# Designing a nanobody against a TonB family protein

Our target is a TonB family protein from Phenylobacterium sp.: MDLIAASLLLQAATASLPGEVAEARWKRVPSAYERALAYPSQASKTRTAGQATLKCKINDIGAPAHCSVHSEAPAGYGFGKALMSLRSKMRFHAPKAGEDPWVLIAVRFDPDPRKALLIH

Our starting nanobody, numbered sequentially along its chain, is: EVQLQASGGGLVQAGGSLRLSCAASRSISDFPNMGWYRQAPGKQRELVASIFRDGLLFYPDSVKGRFAISRDNAENTVYLQMNSLKPEDTAVYYCNTHLSINTEFWGQGTQVTVSS

Here is the predicted structure of the unmutated complex.
């Protein structure tokens, strides 16, 4: 049978490269009160700001699952555990069909929890 | 291990006031947080007021300016002063302490009924 020239066309899906983790798309951020409840005691006593990043799989209802602490700074205050404890207060837009469900969730903790949550 | 006793509920006319008390079995200066929540029939329990050891206060908009939380460390008691009460404030009121967002202790509830 004949060779058909593949017109190529084609369509570039804007899919992430293999191994990359997509930025999370927030639907519900933890409230200032919830963040105050989660703030590490050691950091609160010294009014130390910090940040942490989780790697999570977002399920079909937008909840983070299978989370691990990717990074935290400064070390030794427990900001990774603090962000992990907030998992139940987070919601994201659910991944679309074919979309990588793994995301990085980066949060900065300010000693004044009334300041806006800094997502990075 | 922590026991909390809420009291001070009752029946009050709209526009009236009540003061709720929450007595603790241990020094309340040891608790990072003390709070009041309420639950009306068929609704989920909601935050009404919270005070943190560092003095940080939280109130939802529905009660801000009308309710005030305070604590008396010498009496091991946390108070909720409720002013300008409305029928929609009718609920069972609970006090609690959070040692962390996932670790909490609750007192028995006290009924507040606001008649129109």
């Amino acid at each position: 049978m004949d060779l058909i020239a593949a017109s190529l066309l084609l369509q570039a899906a804007t899919a992430s490269l293999p191994g990359e983790v997509a930025e999370a798309r927030w639907k519900r951020v933890p409230s200032a009160y919830e963040r105050a409840l989660a703030y590490p005691s050691q950091a609160s006593k010294t009014r130390t700001a910090g940040q942490a990043t989780l790697k999570c799989k977002i399920n079909d209802i937008g909840a983070p699952a299978h989370c691990s602490v990717h990074s935290e700074a400064p070390a030794g205050y427990g900001f990774g555990k603090a962000l992990m404890s907030l998992r139940s207060k987070m919601r994201f837009h659910a991944p679309k069909a074919g979309e990588d469900p793994w995301v990085l969730i980066a949060v900065r903790f300010d000693p004044d929890p009334r300041k806006a949550l800094l997502i990075h | 291990e922590v026991q909390l006793q809420a009291s001070g509920g009752g029946l009050v006319q709209a526009g009236g006031s009540l003061r709720l008390s929450c007595a603790a079995s241990r020094s309340i200066s040891d608790f990072p947080n003390m709070g009041w929540y309420r639950q009306a029939p068929g609704k989920q329990r909601e935050l009404v007021a919270s005070i943190f050891r560092d003095g940080l206060l939280f109130y939802p908009d529905s009660v801000k300016g009308r309710f005030a939380i305070s604590r008396d460390n010498a009496e091991n008691t946390v108070y909720l002063q409720m002013n300008s009460l409305k029928p929609e404030d009718t609920a069972v009121y609970y006090c609690n302490t959070h040692l962390s967002i996932n670790t909490e202790f609750w007192g028995q509830g006290t009924q507040v009924t606001v008649s129109s």

Every structure and binding outcome here comes from computation, not measurement.

## Variant 1

Predicted affinity for the target after N33H, S50G, I101Y and N102D: sharply reduced. The model cannot place this variant reliably. In the parent sequence, our best design so far, N33 in CDR1 rests on the target's L37, and S50 in CDR2 on its Y33. In CDR3, I101 meets target E34, L37, S85 and K89, while N102 grazes S85. We may have disturbed too much at once, and we keep the parent.

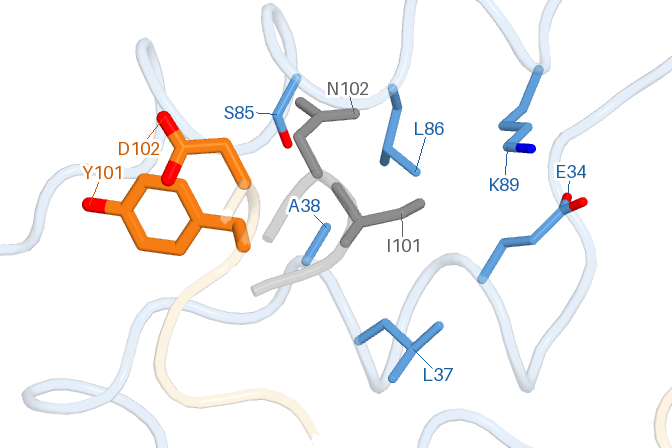
I101Y and N102D laid onto the parent's pose near target L37, S85 and K89, with old side chains gray, new ones orange and target residues blue. These views use one predicted model apiece and draw its polar contacts as dashes; a bond that most other predictions lack is treated as absent in the text.

## Variant 2

With S29E, P32I, R53N and S100D, predicted affinity increases. Binder P32 has no lasting contact, but isoleucine reaches the target's L37, and this hydrophobic pairing is a plausible source of the gain. Positions 29 and 53 stay unengaged, position 100 gives up its light touch on L37, and I101 loses target E34. All four replacements pass into the new parent sequence.

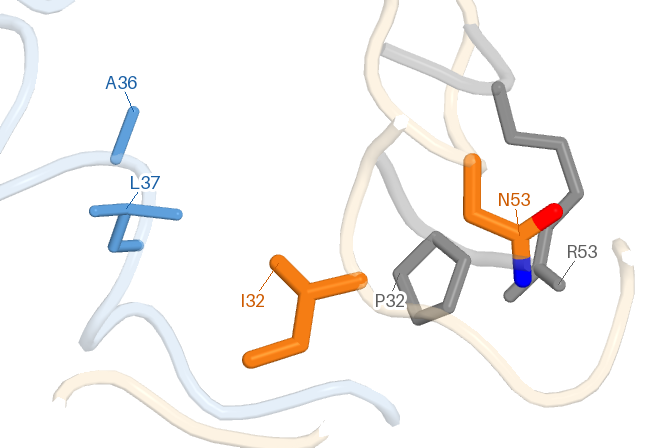
P32I and R53N, shown with target A36 and L37.

## Variant 3

In silico, I32L, L56M and F58L should lower affinity. Leucine at binder position 32 only brushes target L37. In CDR2, position 56 trades target P113 for A36, and position 58, without its ring, keeps target Y33 but loses A32 and A36. Binder N33 gains L37 and D54 hydrogen-bonds to target S44, apparently too little to offset the thinner packing.

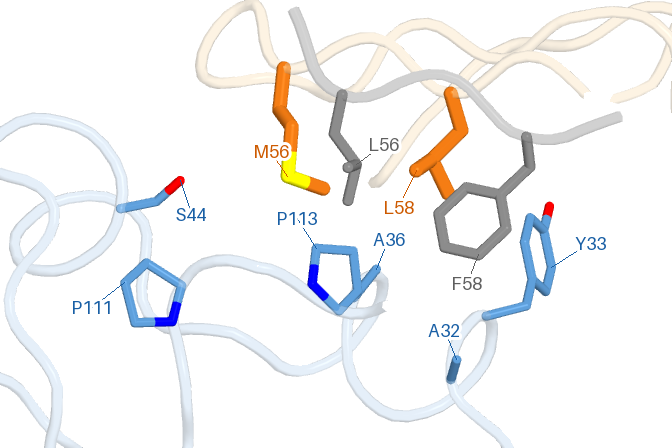
F58L and L56M beside target Y33, A36 and P113.

## Variant 4

Predicted affinity after N33T, S50A, I101P and N102Y: greatly reduced, with no dependable pose. In the parent sequence, N33 now hydrogen-bonds to the target's Y33, and S50 lies against that same tyrosine. Threonine shortens the reach of one, and alanine removes the hydroxyl of the other. Proline may also distort CDR3, where I101 covers target L37, S85, L86 and K89.

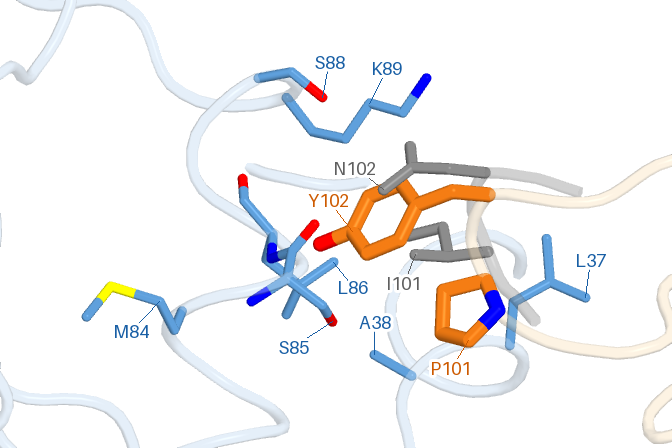
I101P and N102Y laid onto the parent's pose near target L37, S85 and K89.

## Variant 5

Given I32F, F52Q, L56Y and N102G, affinity is expected to fall steeply. No convincing complex emerges. Notice the binder's F52, whose ring lies across Y33, A36 and L37 on a target helix. Polar glutamine probably suits that greasy patch poorly, though the new rings facing target L37 and P113 could also contribute.

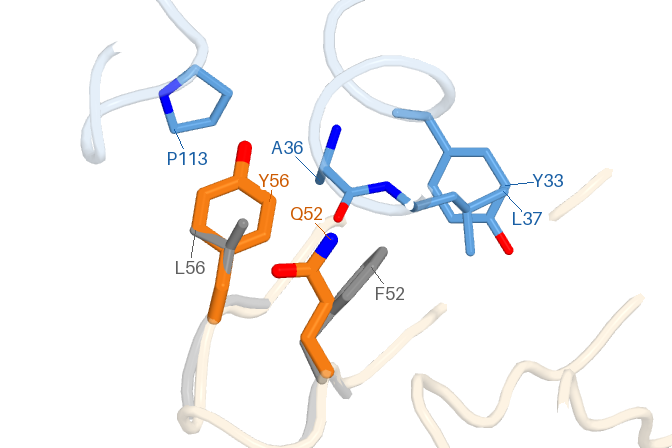
F52Q and L56Y laid onto the parent's pose beside target Y33, A36, L37 and P113.

## Variant 6

In silico, I32M, N33I, F52M and L56V should lower affinity considerably. The pose is again uncertain. All the new side chains are hydrophobic, so greasiness alone seems insufficient. Isoleucine cannot make the binder's N33 hydrogen bond to target Y33, and flexible methionine lacks the flat face of F52.

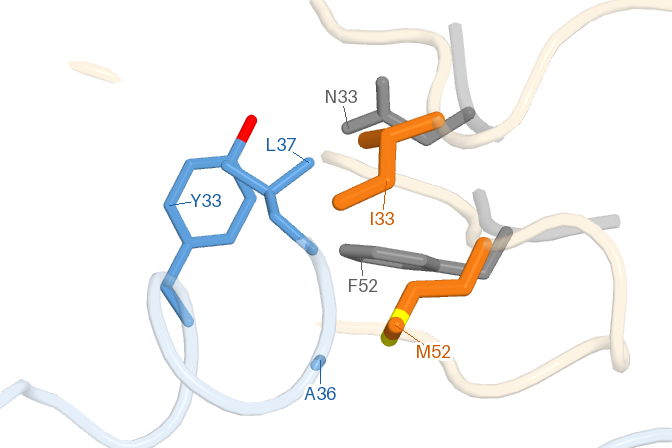
F52M and N33I laid onto the parent's pose near target Y33, A36 and L37.

## Variant 7

Predicted affinity after I32T, D54Q and I101Q: reduced. Binder Q54 turns a glancing contact with target S44 into a hydrogen bond. Q101 lies against target L37 and A38 and hydrogen-bonds to both the side chain and backbone of S85. So why the decline? Position 101 loses L86 and K89, and T32 hardly reaches L37. The new bonds may not repay that lost packing.

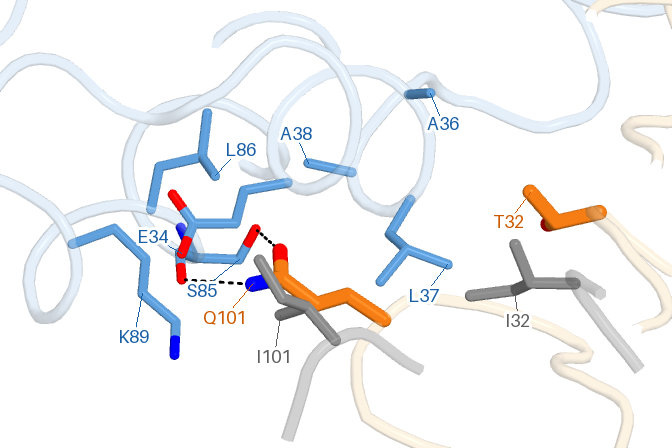
I101Q and I32T with target L37, A38, S85, L86 and K89.

## Variant 8

With S50R, F58Y, H98K and I101Y, predicted affinity drops sharply. We get no trustworthy pose. The parent's S50 and F58 both touch target Y33, while H98 and I101, in CDR3, touch L37. Long, charged arginine and lysine are probably hard to bury against those side chains, although we cannot separate their effects from those of the tyrosines.

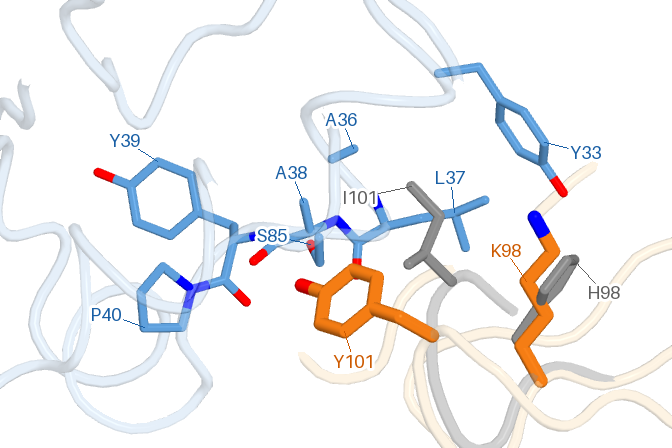
I101Y and H98K laid onto the parent's pose near target L37, A38 and S85.

## Variant 9

In silico, I32F, S50E, D54Q and L56D should lower affinity a great deal. The binder finds no settled position. These replacements bring negative charges to sites facing target Y33 and P113, where shedding water would likely be costly. Q54 is compatible with a pose in variant 7, so it is a weaker suspect. Our parent sequence remains variant 2.

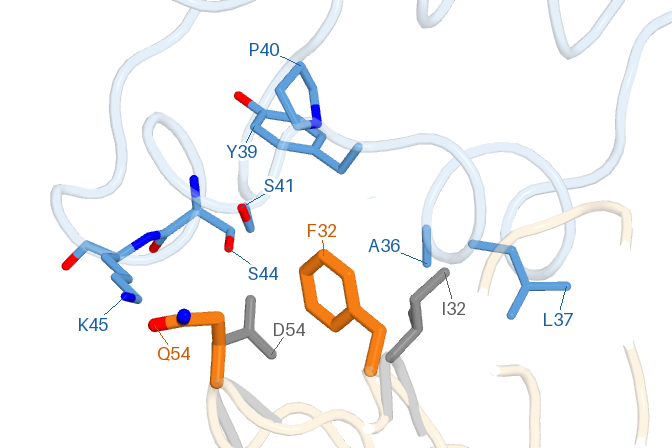
I32F and D54Q laid onto the parent's pose near target L37, S41 and S44.

## Variant 10

Predicted affinity after F31Y, D54S and L56F: greatly improved. Where binder L56 touches only P113, phenylalanine spreads across the target's P111, D112 and P113, and prolines are good partners for an aromatic ring. Position 54 exchanges its faint contact with target S44 for a backbone hydrogen bond with R47. Y31, unlike its predecessor, just reaches target S41.

Unchanged residues join in too. Binder D30 gains a backbone hydrogen bond with target S41 and a salt bridge with K45, and I32 adds target Y39. We cannot credit any one replacement, and all three go into the new parent sequence.

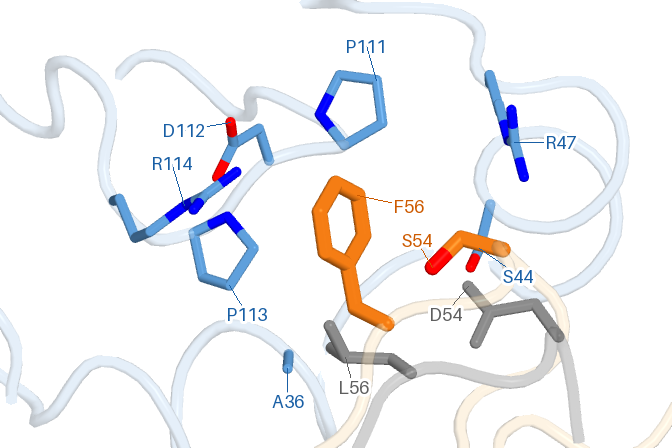
L56F and D54S with target S44, R47, P111, D112 and P113.

## Variant 11

Given Y31G, F52N and S54D, affinity is expected to decrease markedly. The model offers no reliable complex. Small, polar asparagine probably cannot cover target Y33, A36 and L37 as F52 does. Glycine may also loosen CDR1, and restoring aspartate at 54 may disturb the backbone bond with target R47.

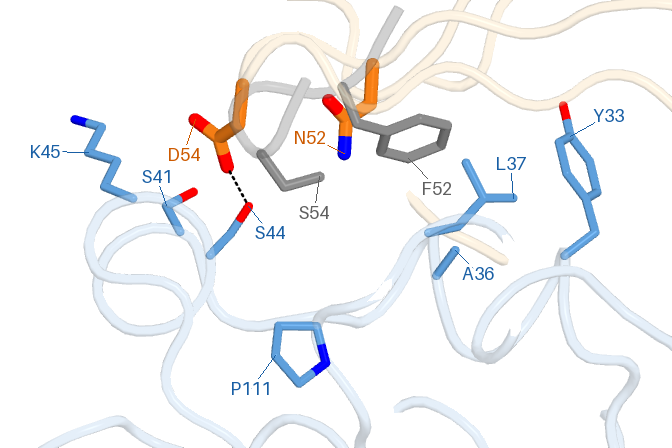
F52N and S54D near target Y33, A36, L37 and S44.

## Variant 12

In silico, D30L, F52Y, S54Y and F56Y should lower affinity substantially. The placement becomes doubtful. The parent's D30 hydrogen-bonds with target S41 and Q42 and pairs with K45, and leucine has no charge to offer that lysine. The tyrosines add hydroxyls to two well-seated rings and bulk at 54, any of which might crowd the interface.

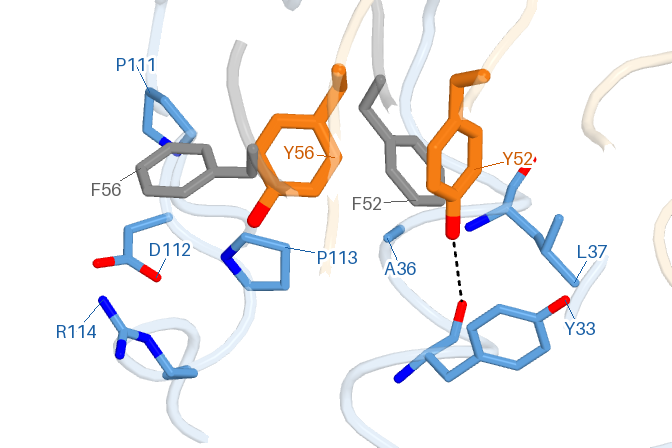
F52Y and F56Y beside target Y33, L37, P111 and P113.

## Variant 13

Predicted affinity after E29P, S54A, F56L and I101V: strongly reduced. This time we have a pose to read. The parent's I101 contacts target E34, L37, A38 and S85, with a backbone-to-backbone hydrogen bond to L37, whereas the shorter valine keeps only S85. L56 touches target P113 and R114 but loses P111 and D112, and A54 merely skims R47.

In CDR1, P29 drops a faint contact with target K45, D30 loses S41 and K45, and I32 leaves L37. All three loops appear to loosen.

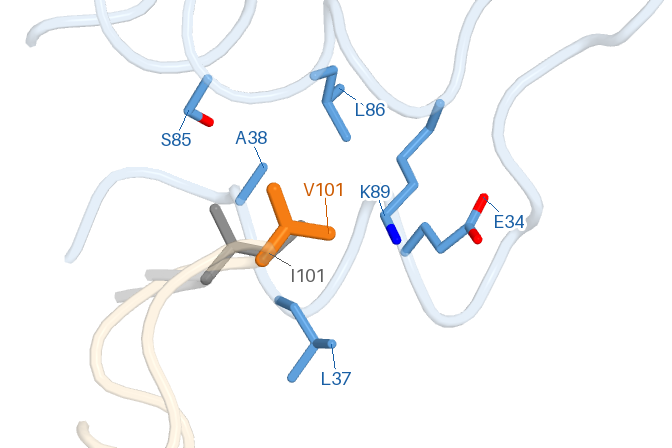
I101V with target E34, L37, A38 and S85.

## Variant 14

With N53W, F58S and I101L, predicted affinity falls a long way, and no clear pose survives. Binder N53, unengaged when first introduced, now hydrogen-bonds to target S41 and S44 and lies against K45. Tryptophan is probably too bulky for that polar niche. Serine also removes the ring touching target Y33, so we cannot judge leucine at 101 on its own.

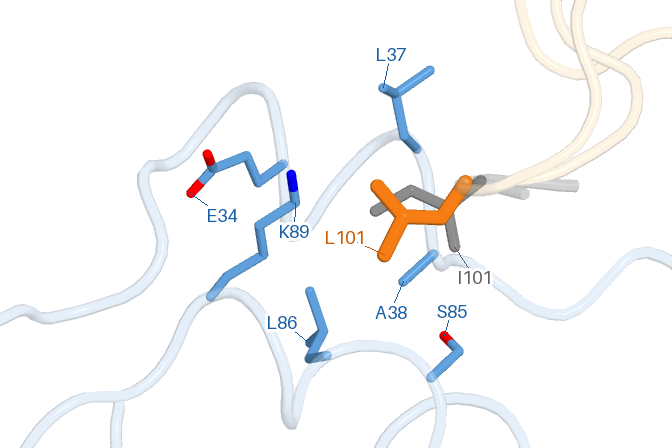
I101L near target E34, L37, A38 and S85.

## Variant 15

In silico, Y31F, N53R, S54N and F56L should lower affinity sharply. Binder F31 loses target S41, and R53 only grazes it, forfeiting the asparagine's hydrogen bonds. N54 bonds to target S44 instead of R47, and L56 retains only P113. Binder L57 and F58 pick up target R114, but D30 loses S41 and K45, and I32 loses Y39. Much of variant 10's network seems undone.

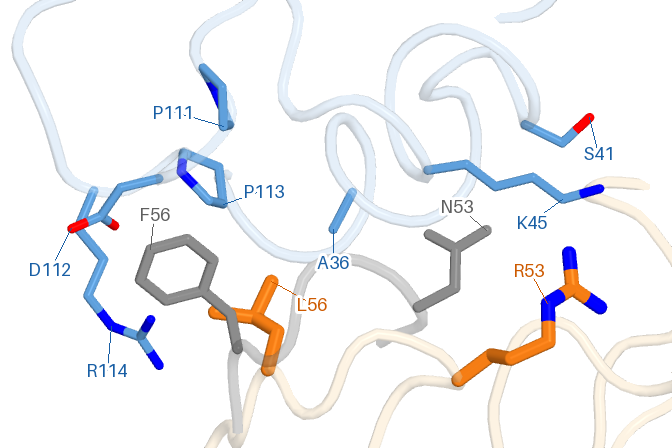
F56L and N53R with target S41, K45, P111 and P113.

## Variant 16

Predicted affinity after F52Y, N53S, S54H and F58Y: much reduced. The model cannot settle on an arrangement. Serine may be too short to link target S41 and S44 as N53 does, and histidine adds bulk where the binder meets R47. Both rings touching target Y33 also gain hydroxyls, which may fit poorly there.

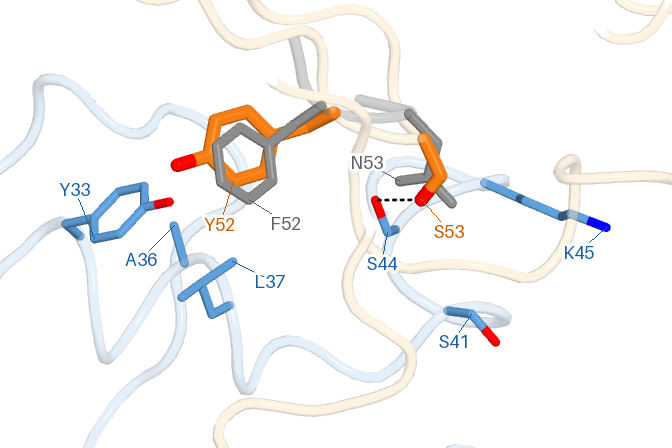
F52Y and N53S near target Y33, L37, S41 and S44.

## Variant 17

Given F52Y, F56G and F58L, affinity is expected to decrease steeply. Binder Y52 keeps target A36 but exchanges Y33 and L37 for P113. G56, lacking a side chain, barely reaches target R47 and P113, and L58 moves from Y33 to A116. Binder N33, S50 and framework L47 also lose interactions with target Y33, suggesting that the nanobody slides off that tyrosine.

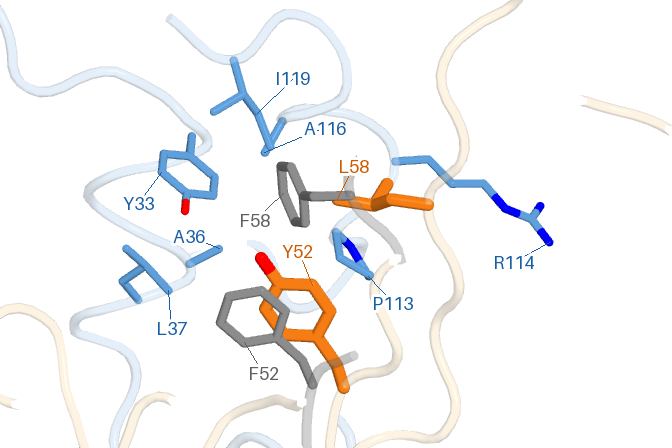
F52Y and F58L with target Y33, A36, L37, P113 and A116.

## What this target wants

Our best design is variant 10, carrying S29E, F31Y, P32I, R53N, D54S, L56F and S100D. It is predicted to bind far better than the start, with moderate confidence in the modelled interface.

Its sequence is: EVQLQASGGGLVQAGGSLRLSCAASRSIEDYINMGWYRQAPGKQRELVASIFNSGFLFYPDSVKGRFAISRDNAENTVYLQMNSLKPEDTAVYYCNTHLDINTEFWGQGTQVTVSS

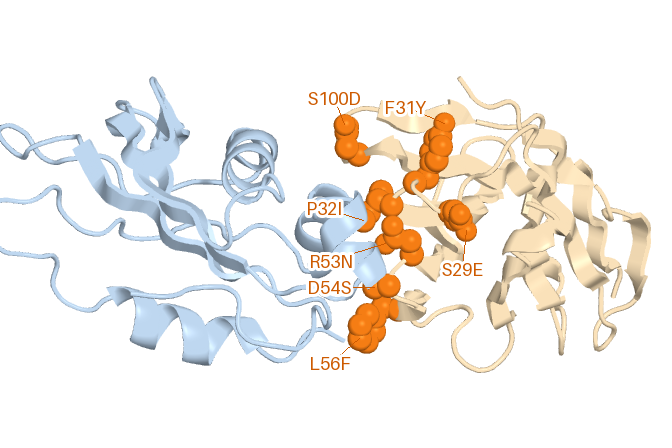
The final complex, with the target pale blue, the binder pale orange and side chains that differ from the start as orange spheres.

The predictions favor a hydrophobic center over the target's Y33, A36 and L37, built from binder F52, F58, I32 and I101, with support from L47 and H98. Beside it, they favor small polar side chains, N33 and S50, hydrogen-bonding to target Y33.

At the edges, they favor phenylalanine at binder position 56 against target P111 to P113, aspartate at 30 opposite K45, asparagine at 53 for S41 and S44, and serine at 54 beside R47.

They disfavor bringing charge into the center, shrinking its hydrophobic side chains, or trading packing for hydrogen bonds. Even conservative replacements at 52 and 101 appear only in variants predicted to bind less well. Since every variant changes several residues, these preferences remain inferences about combinations.